# A nanobody interface with SdhE

SdhE is an assembly factor that promotes attachment of FAD to succinate dehydrogenase. The site considered here spans helices and adjoining loops, and presents nonpolar side chains, charged residues and exposed backbone.

Target sequence: MTGLILSSAELDPRRRRILFRCWHRGIREMDLILGQFAEAEIAQMDEATLDELERIMSEEDQDLVKYITGASPVPAHLQTPLFERIAACRPDFSPVTLEGLGRSE

Starting nanobody (VHH): QVQLQESGGGLVQPGGSLRLSCAASGSISISLFDGWYRQVPGKERELVATINLRGNTVFADSARGRFTISRGNAKNTVYLQMNNLKPEDTAVYYCWSLLLGSHLYSTWGQGTQVTVSS

The two are predicted to dock like this:
Amino acid sequence: MTGLILSSAELDPRRRRILFRCWHRGIREMDLILGQFAEAEIAQMDEATLDELERIMSEEDQDLVKYITGASPVPAHLQTPLFERIAACRPDFSPVTLEGLGRSE
Amino acid sequence: QVQLQESGGGLVQPGGSLRLSCAASGSISISLFDGWYRQVPGKERELVATINLRGNTVFADSARGRFTISRGNAKNTVYLQMNNLKPEDTAVYYCWSLLLGSHLYSTWGQGTQVTVSS
Repeated sequence: MTGLILSSAELDPRRRRILFRCWHRGIREMDLILGQFAEAEIAQMDEATLDELERIMSEEDQDLVKYITGASPVPAHLQTPLFERIAACRPDFSPVTLEGLGRSE
Repeated sequence: QVQLQESGGGLVQPGGSLRLSCAASGSISISLFDGWYRQVPGKERELVATINLRGNTVFADSARGRFTISRGNAKNTVYLQMNNLKPEDTAVYYCWSLLLGSHLYSTWGQGTQVTVSS
């Protein structure tokens, strides 16, 4: 039962890769939503939950943000307890104010 | 692009109440998140409250139980009701929105001063 996590600062390679992908989606606000969620929970996720997270991460960001926020109905394949926790997460967009105020878009 | 304008700030005694308003104008966009942040000079902006289209709200610990956030009937206005105000609530309050127009973007209002002082 020995995990790859030897300290609170270290994650196994799979979790590190998933966490990196959550923070590097290419849309700052989606990075903050998914990255903050994953950072808070990924160490405690079992392998099945990690598989589910990867499926959620395969959605296009513009569709995913609509599902998370309620702008579009959640499709059946995303109606899971993990997705419900993501949609209920508490993102802090303060880093956008410190870094993203000069974004042209 | 949407422009946001705050109003309702001012001077209030400890224990008092204020209602902040954030009015949105400009381009047509779907507001996915709306929120209020505050900033004390020399410090980073910090979360006060957010609300999304599902009606889910998030509050900073310092605001939970004293503040409420809501949207107006026309959905062009977001309110922050602030009750039982304390001197540590003194800050510039900024409204913020995450919007979906042709692309996903966020924007900030210009800020409104709240001062809680006897």

Numbering is sequential along each chain and follows no antibody scheme. All structures and binding outcomes are computed, with no affinity measurements behind them. Each candidate applies one or more swaps to the working design, the best sequence so far, and is compared with it.

## CDR1 and CDR2 around target Thr69

The CDR2 swap p.Arg54Pro is predicted to impair binding. Binder Arg54 hydrogen-bonds to the backbone of target Tyr67 and Ile68, pairs its own backbone with that of Thr69, and rests against Thr69 and Gly70. Proline has no hydrogen-bond donor, which may explain the loss, although the candidate has no reliable pose.

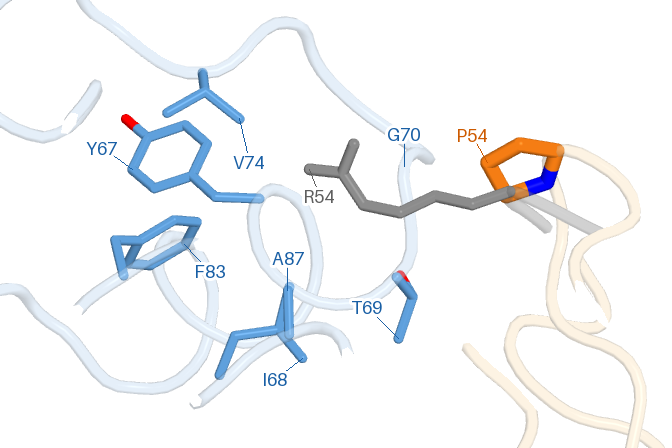
The swap p.Arg54Pro near target Tyr67 to Gly70, with the old side chain gray, the new one orange and target residues blue. Each close-up shows one of several predicted models, with close polar atoms joined by dashes; the description keeps to bonds found in a majority of the models.

The calculation disfavors p.Leu32Phe + p.Val58Ile. In the working design, CDR1 Leu32 lies against target Val65 and Thr69, and CDR2 Val58 against target Arg90. Both swaps add bulk, but the resulting complex is uncertain and neither can be blamed individually.

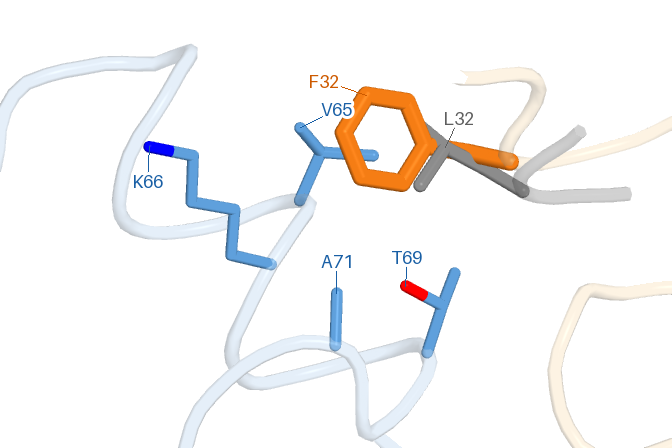
The swap p.Leu32Phe beside target Val65, Lys66 and Thr69.

With p.Leu32Arg, predicted affinity decreases sharply. No dependable binding mode emerges; a long, charged side chain probably suits the nonpolar surface of target Val65 and Thr69 less well than leucine does.

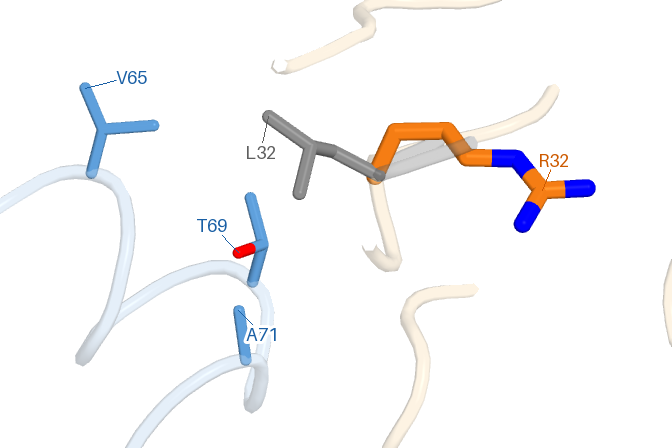
The swap p.Leu32Arg with target Val65, Thr69 and Ala71.

The candidate p.Arg54Leu is far inferior by the score. Its placement is unresolved, but a leucine side chain cannot reproduce arginine's hydrogen bonds to target Tyr67 and Ile68, suggesting that nonpolar contact alone is insufficient here.

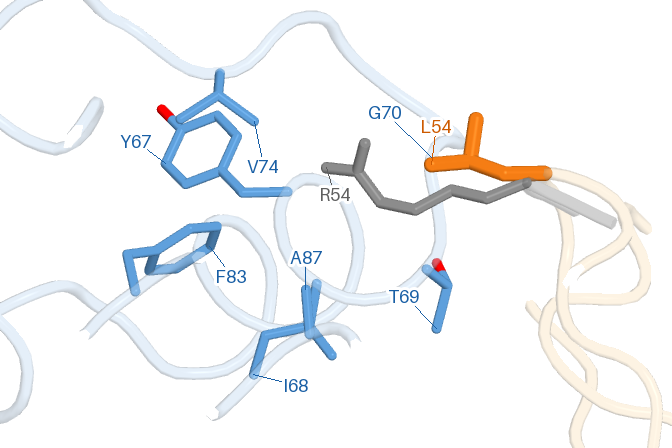
The p.Arg54Leu variant laid onto the earlier pose, near target Tyr67 to Gly70.

In CDR1, p.Phe33Ile is predicted to improve binding and enters the working design. Phenylalanine touches target Thr69, Pro91 and Phe93, whereas isoleucine keeps Thr69 and Phe93 and gives up Pro91. The smaller, branched side chain may fit more comfortably, though the contacts alone do not explain the gain.

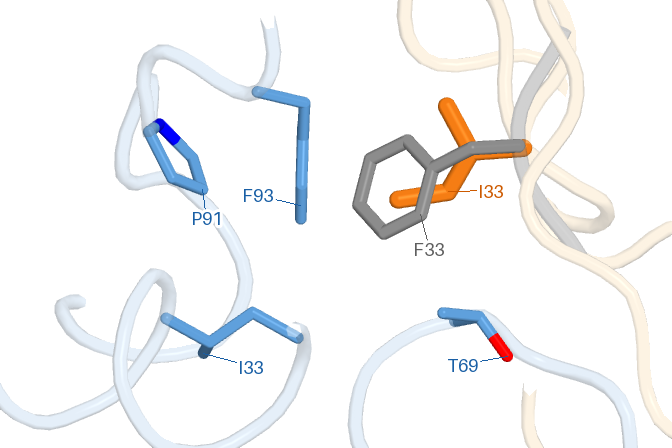
The binder swap p.Phe33Ile among target Thr69, Pro91, Phe93 and the target's own Ile33.

## The CDR loops at target Glu29 and Tyr67 to Gly70

The CDR3 swap p.Leu98Val is predicted to be strongly deleterious. Binder Leu98 sits against target Glu29, and the valine candidate cannot be placed with confidence. Valine is shorter and branches nearer the backbone, so it may fail to fill the same space.

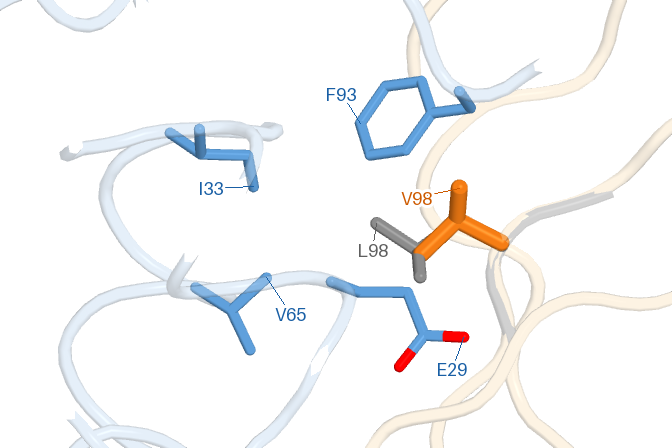
The p.Leu98Val variant laid onto the earlier pose, with target Glu29, Val65 and Phe93.

Predicted affinity decreases greatly with p.Arg54Ile. Like leucine, isoleucine offers no side-chain donor to the backbone of target Tyr67 and Ile68, a plausible reason why no convincing complex results.

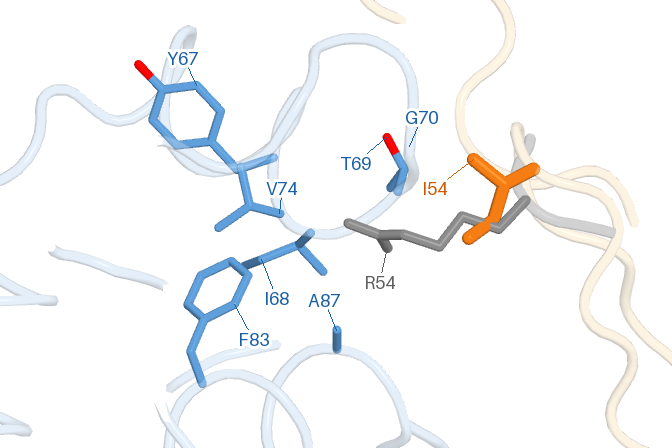
The p.Arg54Ile variant superimposed on the earlier pose, beside target Tyr67 to Gly70.

The pair p.Ile33Trp + p.Arg54Ile is strongly disfavored by the calculation. It puts a large ring where binder Ile33 meets target Thr69 and Phe93, removes the arginine, and leaves the pose uncertain. Since p.Arg54Ile is already very costly alone, little can be concluded about tryptophan.

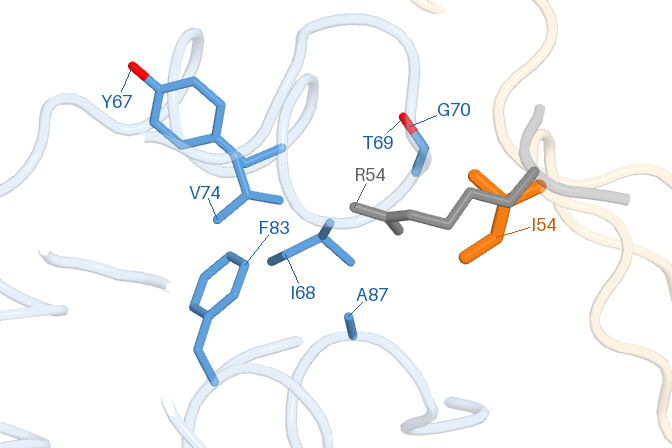
The p.Arg54Ile component of the pair, with target Tyr67 to Gly70 and Ala87.

## The surfaces near target Arg90 and Lys66

The CDR2 candidate p.Val58Gln is superior by the score and becomes the working design. Valine contacts target Arg90, whereas glutamine only grazes Pro91 and Phe93. No new bond accounts for the gain; a polar amide may simply suit a partly exposed position.

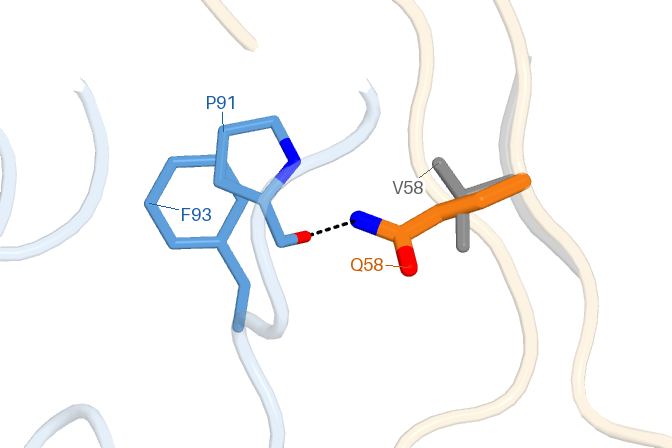
The swap p.Val58Gln near target Pro91 and Phe93, with the old binder laid onto the new pose.

With p.Asp34Thr + p.Leu100Asp, predicted affinity increases greatly, and both swaps are carried forward. CDR3 Leu100 lies against target Gln62 and Lys66; aspartate retains the Lys66 contact and adds a salt bridge to its positive charge. Position 34, in CDR1, has no persistent target contact before or after.

Elsewhere, binder Asn56 gains a hydrogen bond to the backbone of target Ala88, while binder Leu47 and Arg54 reach target Ser94 and Ala87, respectively. Binder Leu104 loses target Ile27, and binder Ser106 loses its hydrogen bond to target Glu29. Charge pairing is an attractive explanation for the gain, but an indirect contribution from binder Thr34 cannot be separated from it.

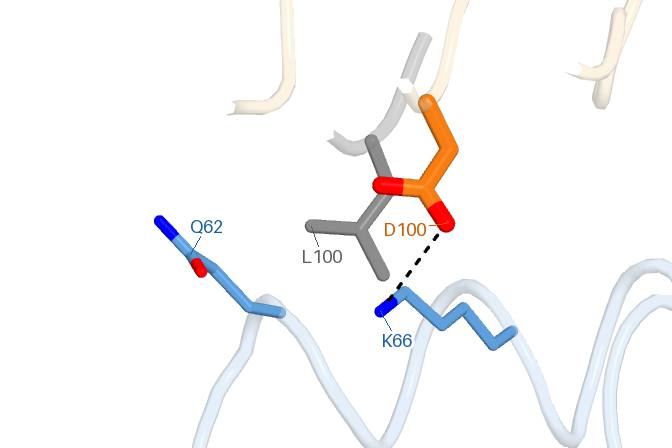
The swap p.Leu100Asp beside target Gln62 and Lys66.

## CDR3, target Glu29 and the target's C-terminus

The swap p.Ser106Gly is predicted to impair binding severely. Binder Ser106 now only brushes target Glu29, Ser104 and Glu105, and glycine makes no lasting contact. Binder Asn56 also loses its bond to target Ala88, and binder Leu104 its contact with target Val65. These distant losses suggest that glycine's flexibility unsettles CDR3 and the seating of the nanobody.

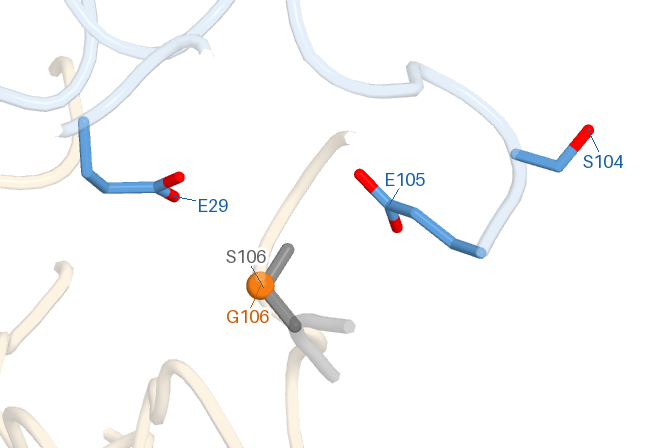
The swap p.Ser106Gly with target Glu29, Ser104 and Glu105.

The neighboring swap p.Tyr105Phe is predicted to be neutral, and the working design keeps tyrosine. Removing the hydroxyl ends steady contact with target Glu105, which therefore seems to contribute little.

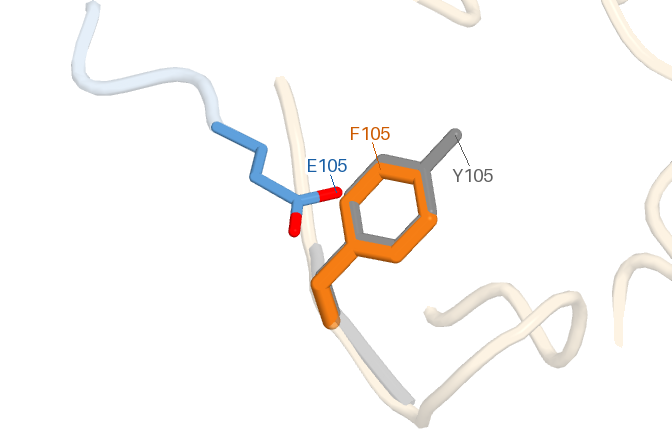
The binder swap p.Tyr105Phe near target Glu105.

The combination p.Trp96Tyr + p.Tyr105Gly is inferior by the score. Binder Tyr96 preserves tryptophan's contacts with target Glu29 and Val96 and adds a hydrogen bond to Glu29, while binder Gly105 loses target Glu105. Binder Arg45 gains target Leu98, but binder Tyr37, Arg54 and Asn56 lose interactions with target Thr97, Gly70 and Ala88, respectively. These losses may outweigh the new bond, and either swap could be responsible.

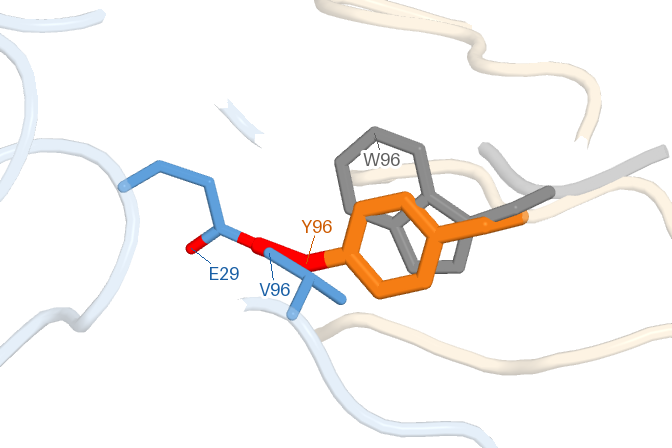
The swap p.Trp96Tyr beside target Glu29 and Val96.

## CDR2 along the target backbone, and the flanking loops

The calculation strongly disfavors p.Leu32Ala + p.Arg54Gly. Alanine shortens the side chain that meets target Val65 and Thr69, and glycine removes the one that bonds to target Tyr67 and Ile68. No trustworthy pose remains, consistent with earlier swaps at both positions, although the two effects are not separated.

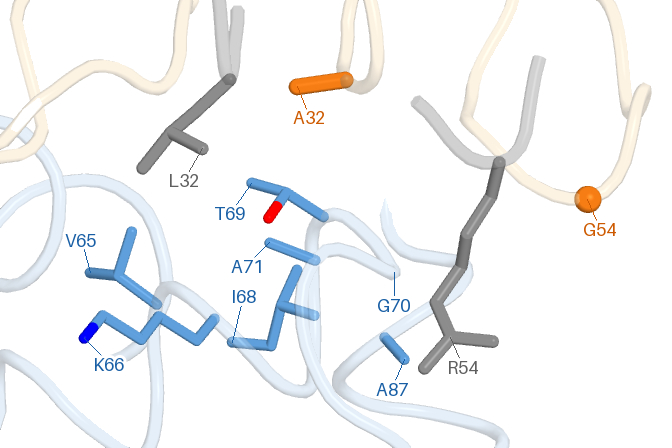
The swaps p.Leu32Ala + p.Arg54Gly with target Val65, Ile68, Thr69 and Ala87.

For p.Arg54Lys + p.Asn56Gly, predicted affinity decreases steeply. Lysine keeps the hydrogen bond to target Ile68 and the backbone pairing with Thr69, but loses Tyr67 and Ala87. Binder Asn56 hydrogen-bonds to the backbone of target Ala87, Ala88 and Cys89, whereas glycine merely skims Arg90. Binder Asp100 also loses its close packing with target Lys66. Preserving positive charge at position 54 thus does not preserve the network, though either swap may dominate the loss.

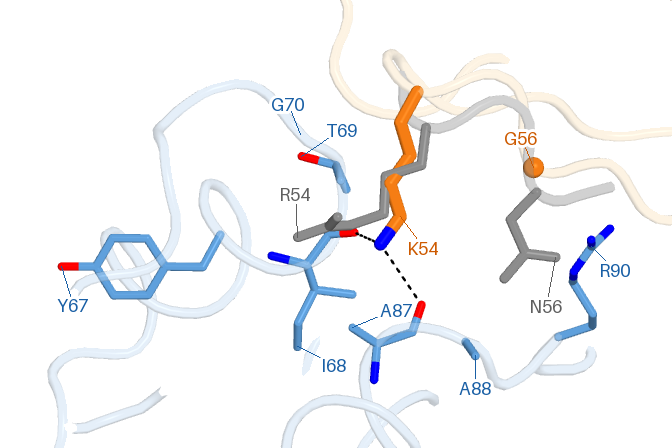
The swaps p.Arg54Lys + p.Asn56Gly near target Tyr67, Ile68, Ala87, Ala88 and Arg90.

The candidate p.Asn56Tyr + p.Asp100Phe is predicted to be highly deleterious. Aromatic rings replace both the amide that bonds to target Ala87 through Cys89 and the carboxylate that pairs with target Lys66. Either loss could matter, and the modelled complex is too uncertain to distinguish them.

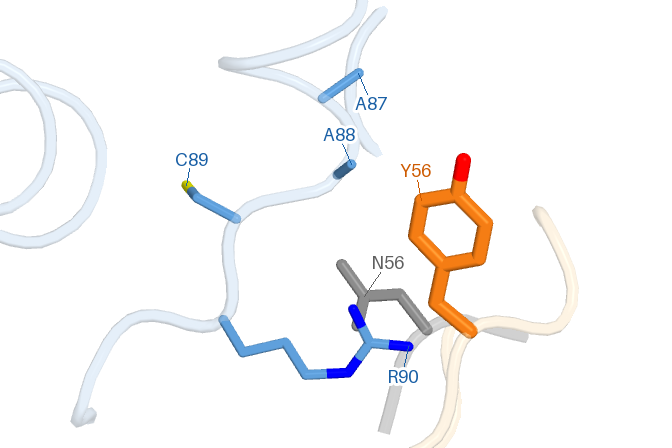
The swap p.Asn56Tyr beside target Ala87 to Arg90.

In CDR3, p.Leu98His is far inferior by the score. Histidine maintains leucine's contact with target Glu29 and adds a hydrogen bond to it. However, binder Tyr37 exchanges target Val96 and Thr97 for Pro95 and Leu98, binder Arg45 loses target Thr97, and binder Trp96 gains target Leu98. The new bond may come at the expense of framework packing. Together with the valine result, this suggests a preference for leucine's particular size and shape.

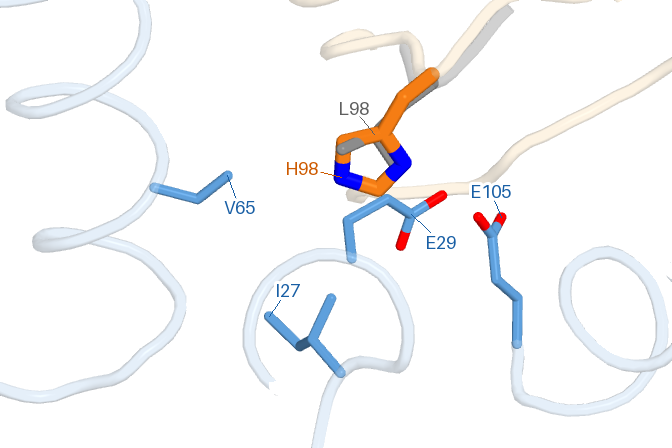
The binder swap p.Leu98His with target Ile27, Glu29 and Val65.

## The interface as a whole

The best design overall carries p.Phe33Ile + p.Asp34Thr + p.Val58Gln + p.Leu100Asp. Its predicted binding is far better than that of the starting nanobody, and its interface is modelled with confidence.

Final sequence: QVQLQESGGGLVQPGGSLRLSCAASGSISISLITGWYRQVPGKERELVATINLRGNTQFADSARGRFTISRGNAKNTVYLQMNNLKPEDTAVYYCWSLLDGSHLYSTWGQGTQVTVSS

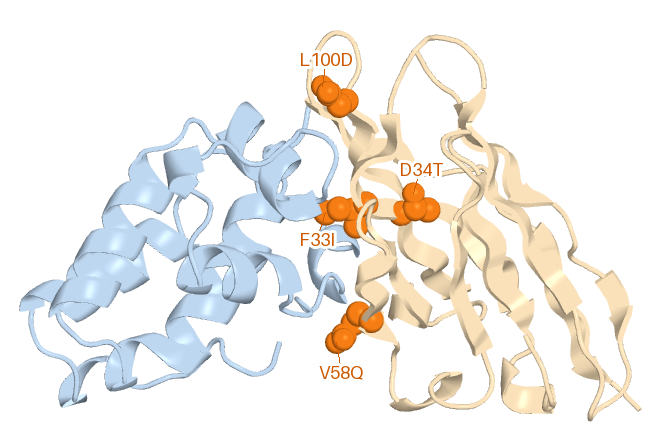
The final complex, with the target pale blue, the binder pale orange and side chains that differ from the start as orange spheres.

The predictions favor a binder whose CDR2 donates hydrogen bonds to exposed target backbone: Arg54 to target Tyr67 and Ile68, and Asn56 to target Ala87 through Cys89. They also favor aliphatic side chains of suitable size, with binder Leu32 on target Val65 and Thr69, binder Ile33 on target Glu29, Thr69 and Phe93, and binder Leu98 on target Glu29. Polar Gln58 is preferred to valine at the binder's rim, and acidic Asp100, facing target Lys66, is favored together with binder Thr34. The evidence for Asn56 and Asp100 comes only from paired swaps. Binder Tyr37, Arg45, Leu47, Trp96 and Trp108 complete the surface along target Phe93 to Thr97.

The calculations argue against replacing binder Arg54, putting arginine at position 32, shortening Leu98 or exchanging it for histidine, and introducing glycine at position 106. Nor do they reward an added hydrogen bond to target Glu29 when it comes with disturbed packing elsewhere.